# Mutating a nanobody against an ArsR/SmtB family regulator

The target is a metalloregulator ArsR/SmtB family transcription factor from Protofrankia.

Target sequence: MGDDRLHEFFAVLASRRRRDLLERLRESDATVGELAEWYKADVQAVSEDLMMLEQAGLVSRREEAHRSLMHLNAEVFDLMTGWIEQVRPRVERRDQETPRRPLGDP

Starting nanobody, numbered sequentially rather than by an antibody scheme: QVQLQESGGGLVQAGGSLRLSCAASGYQYNATVEGWYRQAPGKEREFVAAIMGQVMVNYADSVKGRFTISRDNAKNTVYLQMNSLKPEDTAVYYCAAKYVKASPYTYWGQGTQVTVSS

Structure prediction before any mutation:
């Protein structure tokens, strides 16, 4: 029970379509209908994928101009990145650049 | 409504340690992200640490290596273990619980004072 969140993250990301939807949302927020049209998939199937991404915390809904837009949650991606950095092995660092782009936000 | 109550603040000498607790109560859906923020006099509230689940954590650069965030699911409580405290850590510390699903919403606690003397 304690780390079901980590399992949930990897399980939802194991889908090619869910990864493609996340990549599209990096460009801009979009409605469920717009994402389904873009991907050329059934609206119900895309809606189910987006609910799974929302349950995992990777996307949320934002109301804008009478539209319900799907939006990426950057903070959740930062948390996942943080865990990866905790477990990755270290290598000797003589010429490497600064290791981090995203850090906690003020 | 969700209510968050911080505890564990106080006065401590530089180099010392404190553990803050944030207990959540009231009717609620599970929070997506929980965290700690702090506000020193005359400054903007700033991020300190966040946790999702029990192992996904993120820290501000200024506290990394010194502070540890953790969560006890059975007690619905989030902790901030603060070690090697410095005078610049002096602030009111607030816990936050964020719900990012259908209507993103953040609940804040009342704050607990942490004062680190030289």
């Amino acid at each position: 029970m304690g780390d079901d969140r980590l399992h949930e993250f990897f399980a939802v990301l194991a889908s090619r379509r869910r990864r493609d939807l996340l990549e599209r949302l990096r460009e801009s927020d979009a409605t469920v209908g717009e994402l389904a049209e873009w991907y050329k998939a059934d609206v119900q199937a895309v809606s189910e994928d987006l609910m799974m991404l929302e349950q995992a915390g990777l996307v949320s809904r934002r109301e804008e101009a009478h539209r319900s837009l799907m939006h990426l949650n950057a903070e959740v991606f930062d948390l996942m990145t943080g865990w990866i950095e905790q477990v990755r092995p270290r290598v000797e660092r003589r010429d490497q650049e600064t290791p981090r782009r995203p850090l906690g936000d003020p | 409504q969700v209510q968050l109550q911080e505890s564990g603040g106080g006065l401590v000498q530089a180099g010392g340690s404190l553990r803050l607790s944030c207990a959540a109560s009231g009717y609620q859906y599970n929070a997506t992200v929980e965290g700690w923020y702090r506000q020193a006099p005359g400054k903007e509230r700033e991020f300190v640490a966040a946790i999702m689940g029990q192992v996904m954590v993120n820290y501000a650069d200024s506290v990394k290596g010194r502070f540890t965030i953790s969560r006890d699911n059975a007690k619905n409580t989030v902790y901030l273990q603060m070690n090697s405290l410095k005078p610049e850590d002096t602030a009111v510390y607030y816990c936050a619980a964020k719900y990012v699903k259908a209507s993103p919403y953040t609940y804040w606690g009342q704050g607990t004072q942490v004062t680190v003397s030289s």

Every structure and binding effect described here is computed, and none is measured.

## 1. M52→G/V100→L

In the starting binder, our first parent, M52 of CDR2 rests against target R5, F9, V76 and L79, while V100 of CDR3 meets target N73. Do these mutations make the predicted association less stable?

Result: Yes, much less stable. No reliable pose emerges. Glycine probably leaves a gap over a largely hydrophobic patch, though the leucine may also contribute.

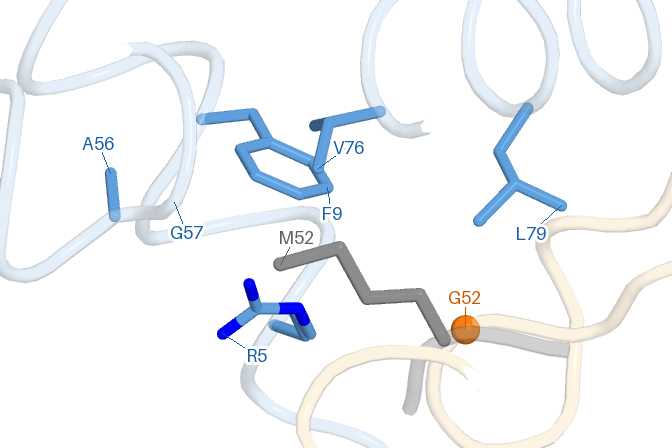
M52→G near target R5, F9, V76 and L79, with the old side chain gray, the new residue orange and target residues blue. These views use one predicted model apiece and draw its polar contacts as dashes; the text goes by what most predictions agree on, which may be fewer bonds.

## 2. G53→N/K98→D

Binder G53 grazes target R5, and binder K98 forms a salt bridge with target E75. What do you think: is this variant predicted to stick better?

Result: No, it does far worse, with no dependable pose. Aspartate would turn attraction to the glutamate into repulsion, a plausible cause that we cannot separate from the loss of glycine.

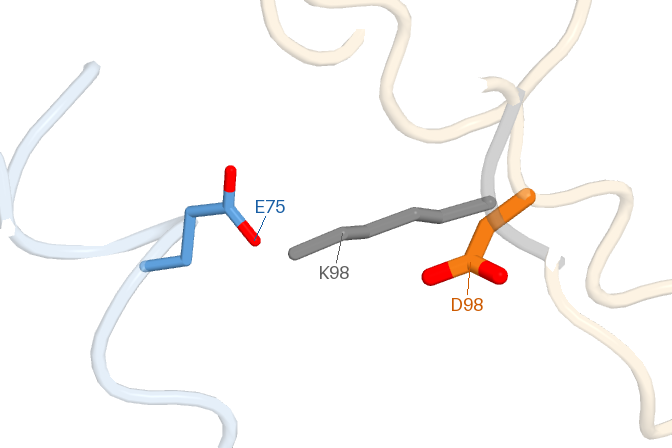
K98→D beside target E75, with the variant laid onto the parent's pose.

## 3. Q54→L/A102→G

Binder Q54 only brushes target G2 and D3, while binder A102 hydrogen-bonds through its backbone to target E54. Does the pair favour predicted binding or disfavour it?

Result: It favours it, and this variant becomes the parent. The pose shifts: L54 lies against target G2, and G102 has no consistent contact. Binder Y37 gains a hydrogen bond to target E75, and binder Y99 gains contact with target N73 and a hydrogen bond to the A74 backbone. Binder M52, V55 and K101 lose target L79, W83 and E54, respectively. A greasier side chain in CDR2 or a more flexible CDR3 may allow this new fit.

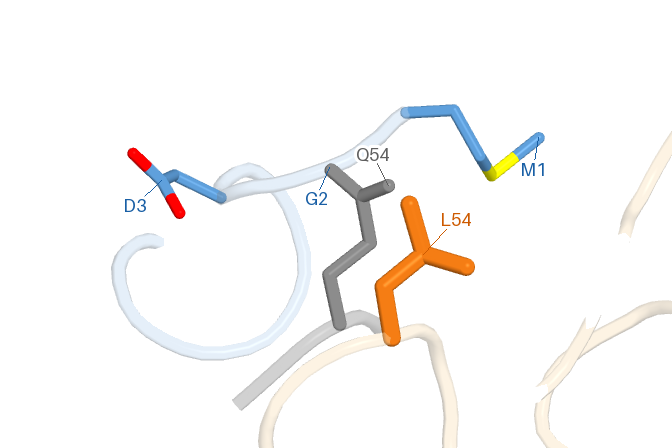
Q54→L beside target M1, G2 and D3.

## 4. Y59→W/Y99→D

Binder Y59 has no lasting target contact. Binder Y99 lies against target N73, E75 and V76 and hydrogen-bonds to the backbone of A74 and E75. Suppose both mutations were present: would we expect a poorer binder?

Result: Yes, a far poorer one, with an uncertain pose. Aspartate gives up the ring's packing and brings negative charge near target E75, making it the likelier culprit.

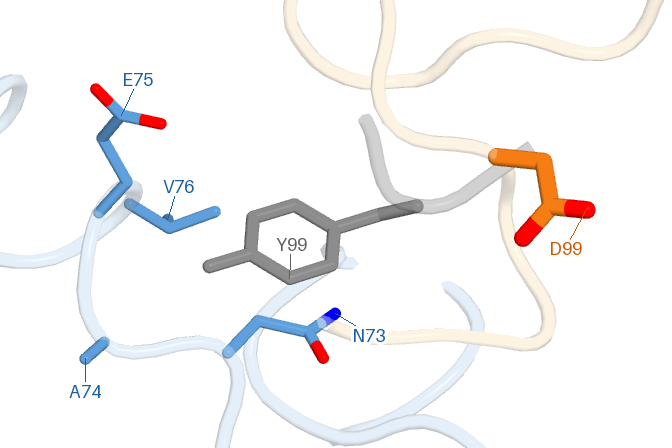
Y99→D near target N73, A74, E75 and V76, with the variant laid onto the parent's pose.

## 5. G53→I/N58→L

Binder G53 skims target R5, and binder N58 lightly touches target D78 and L79. If both became hydrophobic in this way, would predicted binding suffer?

Result: Yes, severely, and the binder finds no convincing placement. Position 53 may need glycine's small size or backbone freedom, and leucine may be a poor neighbour for the target's aspartate.

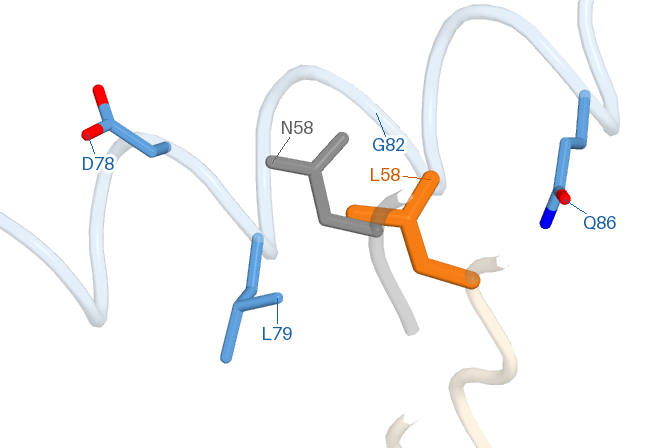
N58→L near target D78, L79, G82 and Q86.

## 6. Y59→F/S103→V

Neither Y59 nor S103 of the binder holds a steady contact with the target. A colleague thinks this variant will bind more poorly than the parent; do the predictions agree?

Result: No, it is predicted to bind more strongly, and becomes the parent. F59 still makes no steady contact, but V103 packs against target strand residues R61 and E63. Binder V55 regains target W83, V100 reaches target G57, and L54 moves from target G2 to D3, while binder V33 and Y37 lose target E75. Valine favours extended backbones and can cover the nonpolar stems of charged side chains, which may explain the gain, though it is not tested alone.

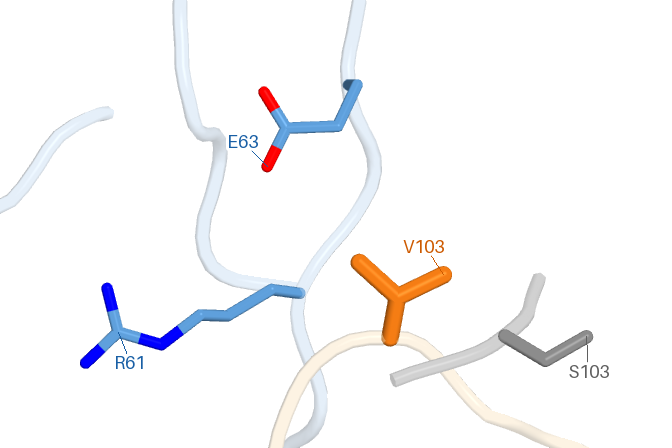
S103→V beside target R61 and E63.

## 7. M52→I/G102→Y

Binder M52 contacts target R5, V76 and L79. In this parent, the binder's G102 backbone hydrogen-bonds to target E54 and to the backbone of target R61. Does the modelled association become less stable?

Result: Yes, by a wide margin, and no trustworthy pose remains. Branched isoleucine may not fit where flexible methionine does, and tyrosine may crowd a close backbone approach.

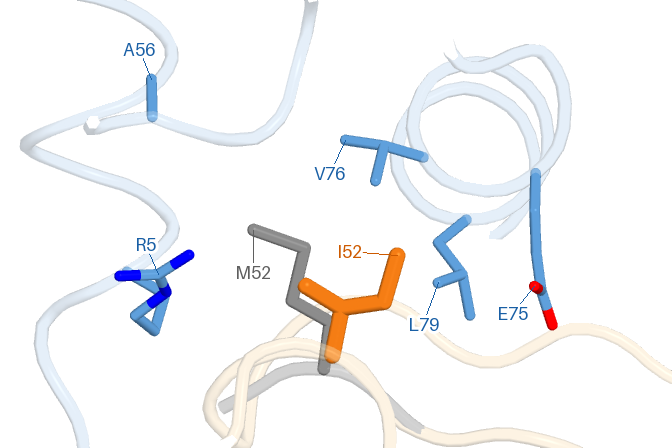
M52→I near target R5, V76 and L79, with the variant laid onto the parent's pose.

## 8. T32→D/N58→S

Binder T32, in CDR1, just reaches target R5 and G57, while binder N58 sits against target L79. Would you expect these mutations to make the binder stick better?

Result: Yes, predicted binding improves, and we carry both forward. S58 nestles against target D78 and L79, and the binder's V100 backbone gains a hydrogen bond to target S60. Small, polar serine may permit a closer approach. D32 only grazes target R5, so any help from their opposite charges is conjecture.

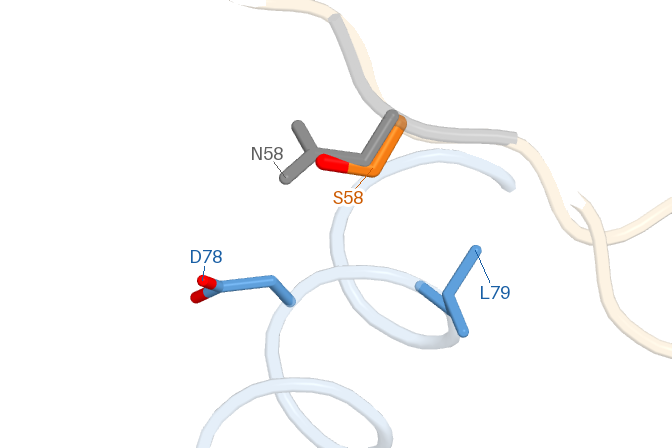
N58→S beside target D78 and L79.

## 9. M52→F/K101→S

Binder M52 now rests on target V76 and L79. Binder K101 lies along target E54 and Q55, but also near the like charge of target R5. Is this pair favourable or unfavourable for predicted binding?

Result: Strongly unfavourable. F52 contacts target R5, V76 and L79, but S101 scarcely reaches target E54, and binder S58 loses target D78. Lysine's reach may be worth more than relief from repulsion, or the rigid ring may disturb CDR2.

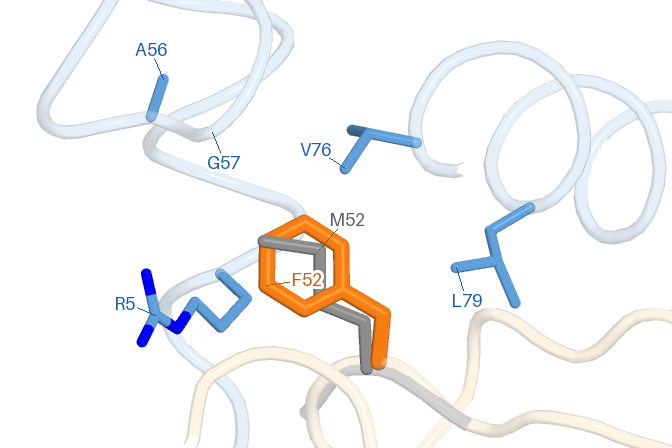
M52→F near target R5, V76 and L79.

## 10. D32→S/S58→R

Binder D32 brushes target R5, and binder S58 sits against target D78 and L79. With these mutations present, would the modelled binder be poorer?

Result: Yes, much poorer. The pose shifts, and neither new residue keeps a steady contact. Binder V100 loses its hydrogen bond to target S60, and K101 loses target Q55. Arginine might seem a natural partner for target D78, but it may be too long for this spot.

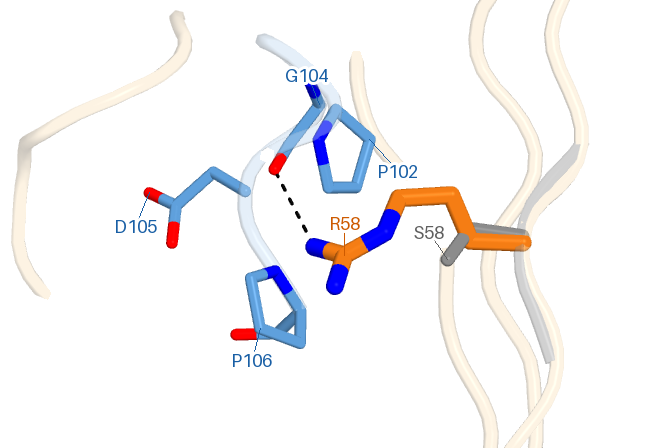
S58→R with target P102, G104, D105 and P106, the parent binder laid onto the variant's pose.

## 11. M56→S/V57→T

Binder M56 packs against target R5, L6, L79 and M80. Binder V57 lightly touches target D78, L79, G82, W83 and Q86. Would predicted binding suffer with two hydroxyl-bearing residues here?

Result: Yes, greatly, and the pose becomes unreliable. Serine probably cannot fill the hydrophobic space that methionine occupies, and threonine adds polarity next door.

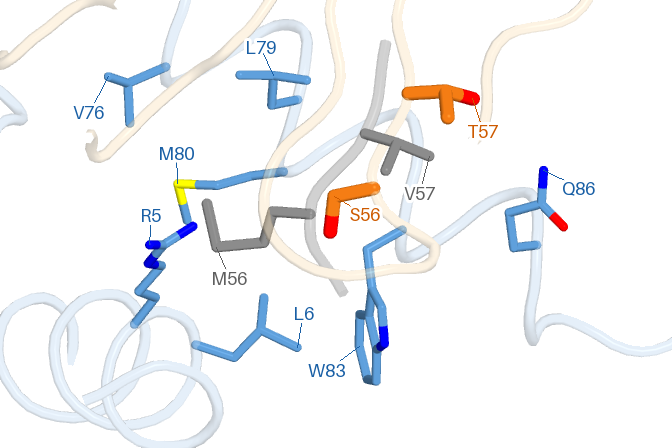
M56→S/V57→T near target R5, L6, L79, M80, W83 and Q86.

## 12. M52→W/M56→V

Binder M52 covers target V76 and L79, and binder M56 reaches target R5, L6, L79 and M80. Is it true, as a colleague suggests, that this variant should bind more poorly?

Result: Yes, predicted binding is far weaker, with no credible pose. Both replacements are hydrophobic, so shape seems to matter: tryptophan may be too broad, valine too short, or both.

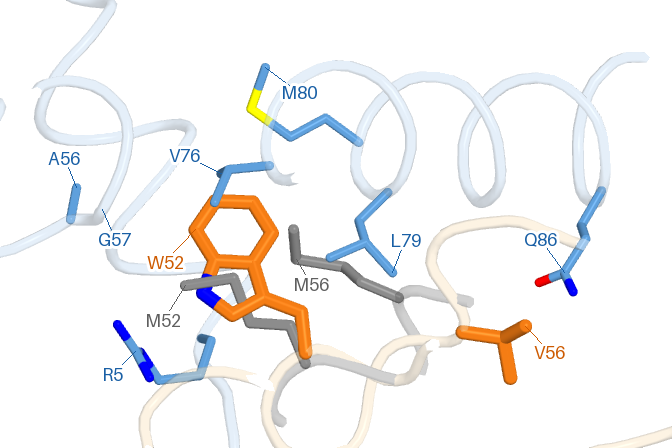
M52→W/M56→V near target R5, V76, L79 and M80, with the variant laid onto the parent's pose.

## 13. S58→Y/K101→N

Binder S58 contacts target D78 and L79, while binder K101 contacts target E54 and Q55. Do these mutations destabilise the predicted complex?

Result: Yes, markedly, leaving no dependable pose. Tyrosine may overfill a position suited to serine, while asparagine lacks lysine's length and charge.

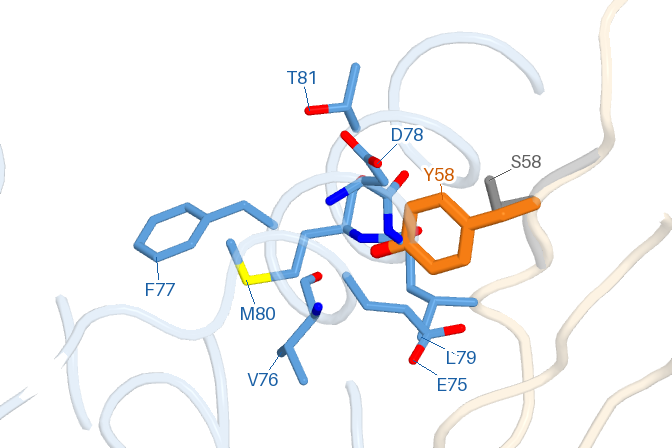
S58→Y near target D78 and L79, with the variant laid onto the parent's pose.

## 14. V33→L/G102→L

Binder V33 rests on target L79, and the binder's G102 backbone bonds to target E54 and R61. In your view, will these leucines improve predicted binding?

Result: No, they make it much worse. L33 only skims target V76 and L79, and L102 keeps the bond to target R61 but loses that to E54. Binder V100, K101 and V103 lose their links to target S60, E54 and R61, respectively. Binder Y37 regains its bond to target E75, and both binder methionines, M52 and M56, reach target F9, but this apparently cannot offset a loosened CDR3.

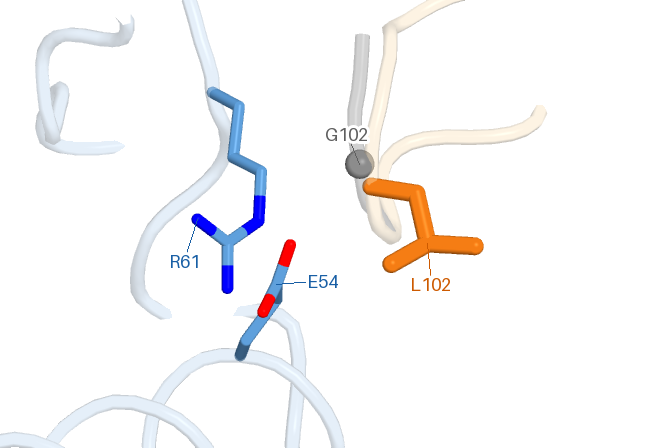
G102→L beside target E54 and R61.

## 15. M56→Y/P104→L

Binder M56 sits among target R5, L6, L79 and M80, and binder P104 leans on target S60. Do these mutations favour or disfavour modelled binding?

Result: They heavily disfavour it, and no reliable pose is found. A stiff ring may not follow the contours that methionine can, and losing proline may slacken CDR3.

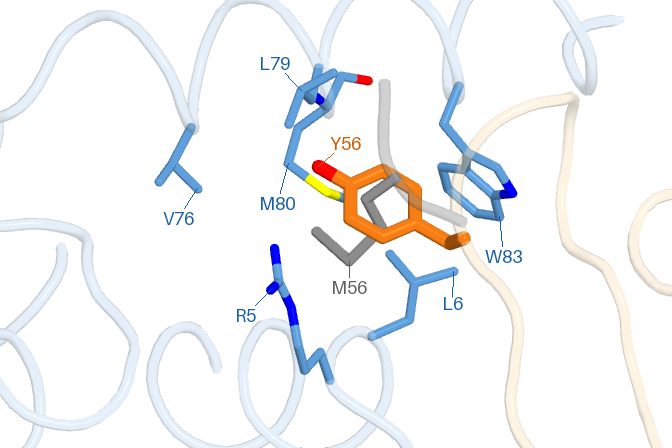
M56→Y near target R5, L6, L79, M80 and W83.

## 16. G102→Y/P104→A

Binder G102 makes backbone hydrogen bonds to target E54 and R61, and binder P104 contacts target S60. Suppose we make both mutations: is the predicted binder poorer?

Result: Yes, far poorer. Y102 merely brushes target E54, Q55, S60 and R61, and A104 has no steady contact. The binder's V100 backbone bonds to target N73 instead of S60, while K101 loses target E54 and V103 loses target R61. As with leucine, bulk at 102 seems to loosen the loop's hold, though losing proline may contribute.

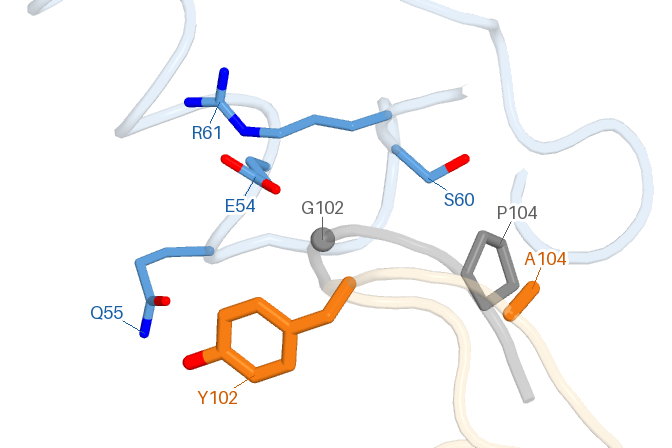
G102→Y/P104→A near target E54, Q55, S60 and R61.

## 17. V33→T/G102→E

Binder V33 touches target L79, while binder G102 bonds to target E54 and R61. If both mutations were made, would computed binding suffer?

Result: Yes, badly, and the placement becomes uncertain. Threonine brings a hydroxyl to a hydrophobic contact. Glutamate could in principle pair with target R61, but it adds bulk and may repel target E54.

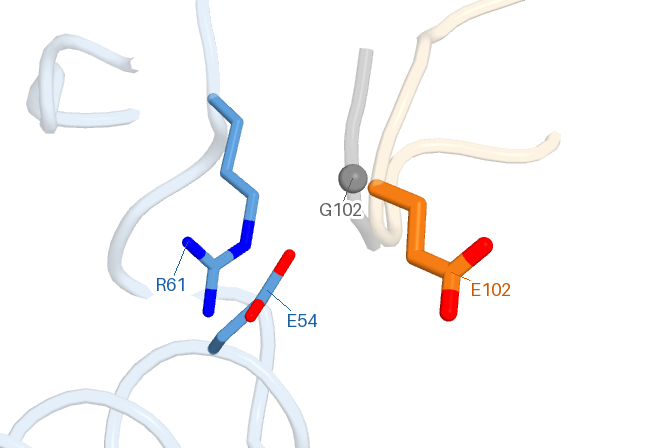
G102→E beside target E54 and R61.

## 18. G53→V/K101→Y

Binder G53 grazes target R5, and binder K101 runs along target E54 and Q55. Our colleague expects weaker binding than the parent's; do you?

Result: The prediction is much weaker binding, with no convincing pose. Valine may strain or crowd CDR2, and tyrosine removes a positive charge beside the target's glutamate.

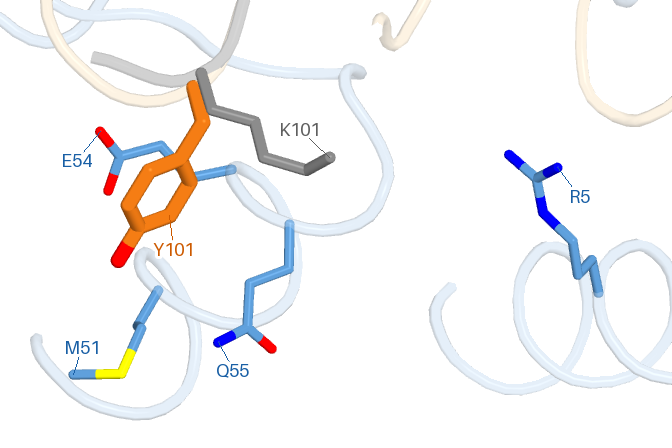
K101→Y near target R5, M51, E54 and Q55.

## The best design and what the target wants

Variant 8 is the best overall, carrying T32→D/Q54→L/N58→S/Y59→F/A102→G/S103→V. Its predicted binding is far better than the starting design's, and its interface is modelled with confidence.

Final sequence: QVQLQESGGGLVQAGGSLRLSCAASGYQYNADVEGWYRQAPGKEREFVAAIMGLVMVSFADSVKGRFTISRDNAKNTVYLQMNSLKPEDTAVYYCAAKYVKGVPYTYWGQGTQVTVSS

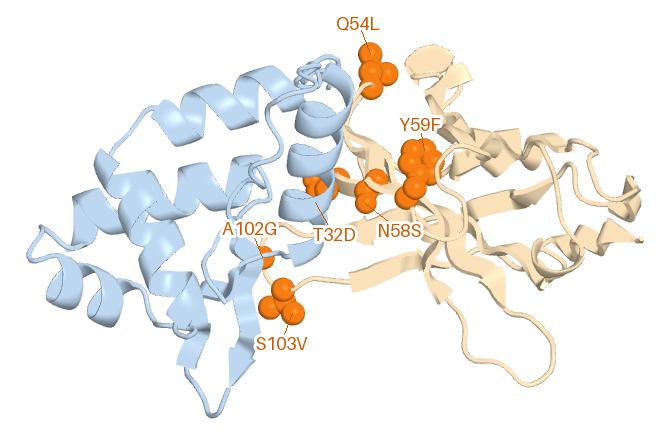
The final complex, with the target pale blue, the binder pale orange and side chains that differ from the start as orange spheres.

Because mutations always come in pairs, preferences at single positions are inferences.

The predictions favour hydrophobic cover for the target's helical patch around L6, V76, L79, M80 and W83, supplied by binder V33, M52, V55 and M56, with L54 nearby against target D3. Flexible methionine appears best at 52 and 56, since variants with smaller, branched or aromatic replacements all fare much worse. Glycine is favoured at 53, and a small polar residue at 58, beside target D78 and L79.

In CDR3, the predictions favour lysine at 98 for the salt bridge to target E75, tyrosine at 99, and a long, positive side chain at 101 beside target E54 and Q55. The loop also lies close to the target's strand: binder V100 and G102 provide backbone hydrogen bonds to target S60 and R61, while compact V103 and P104 pack against target R61, E63 and S60.

The predictions argue against replacing the methionines, adding bulk at binder positions 53, 58 or 102, and placing acidic side chains opposite target E54 or E75.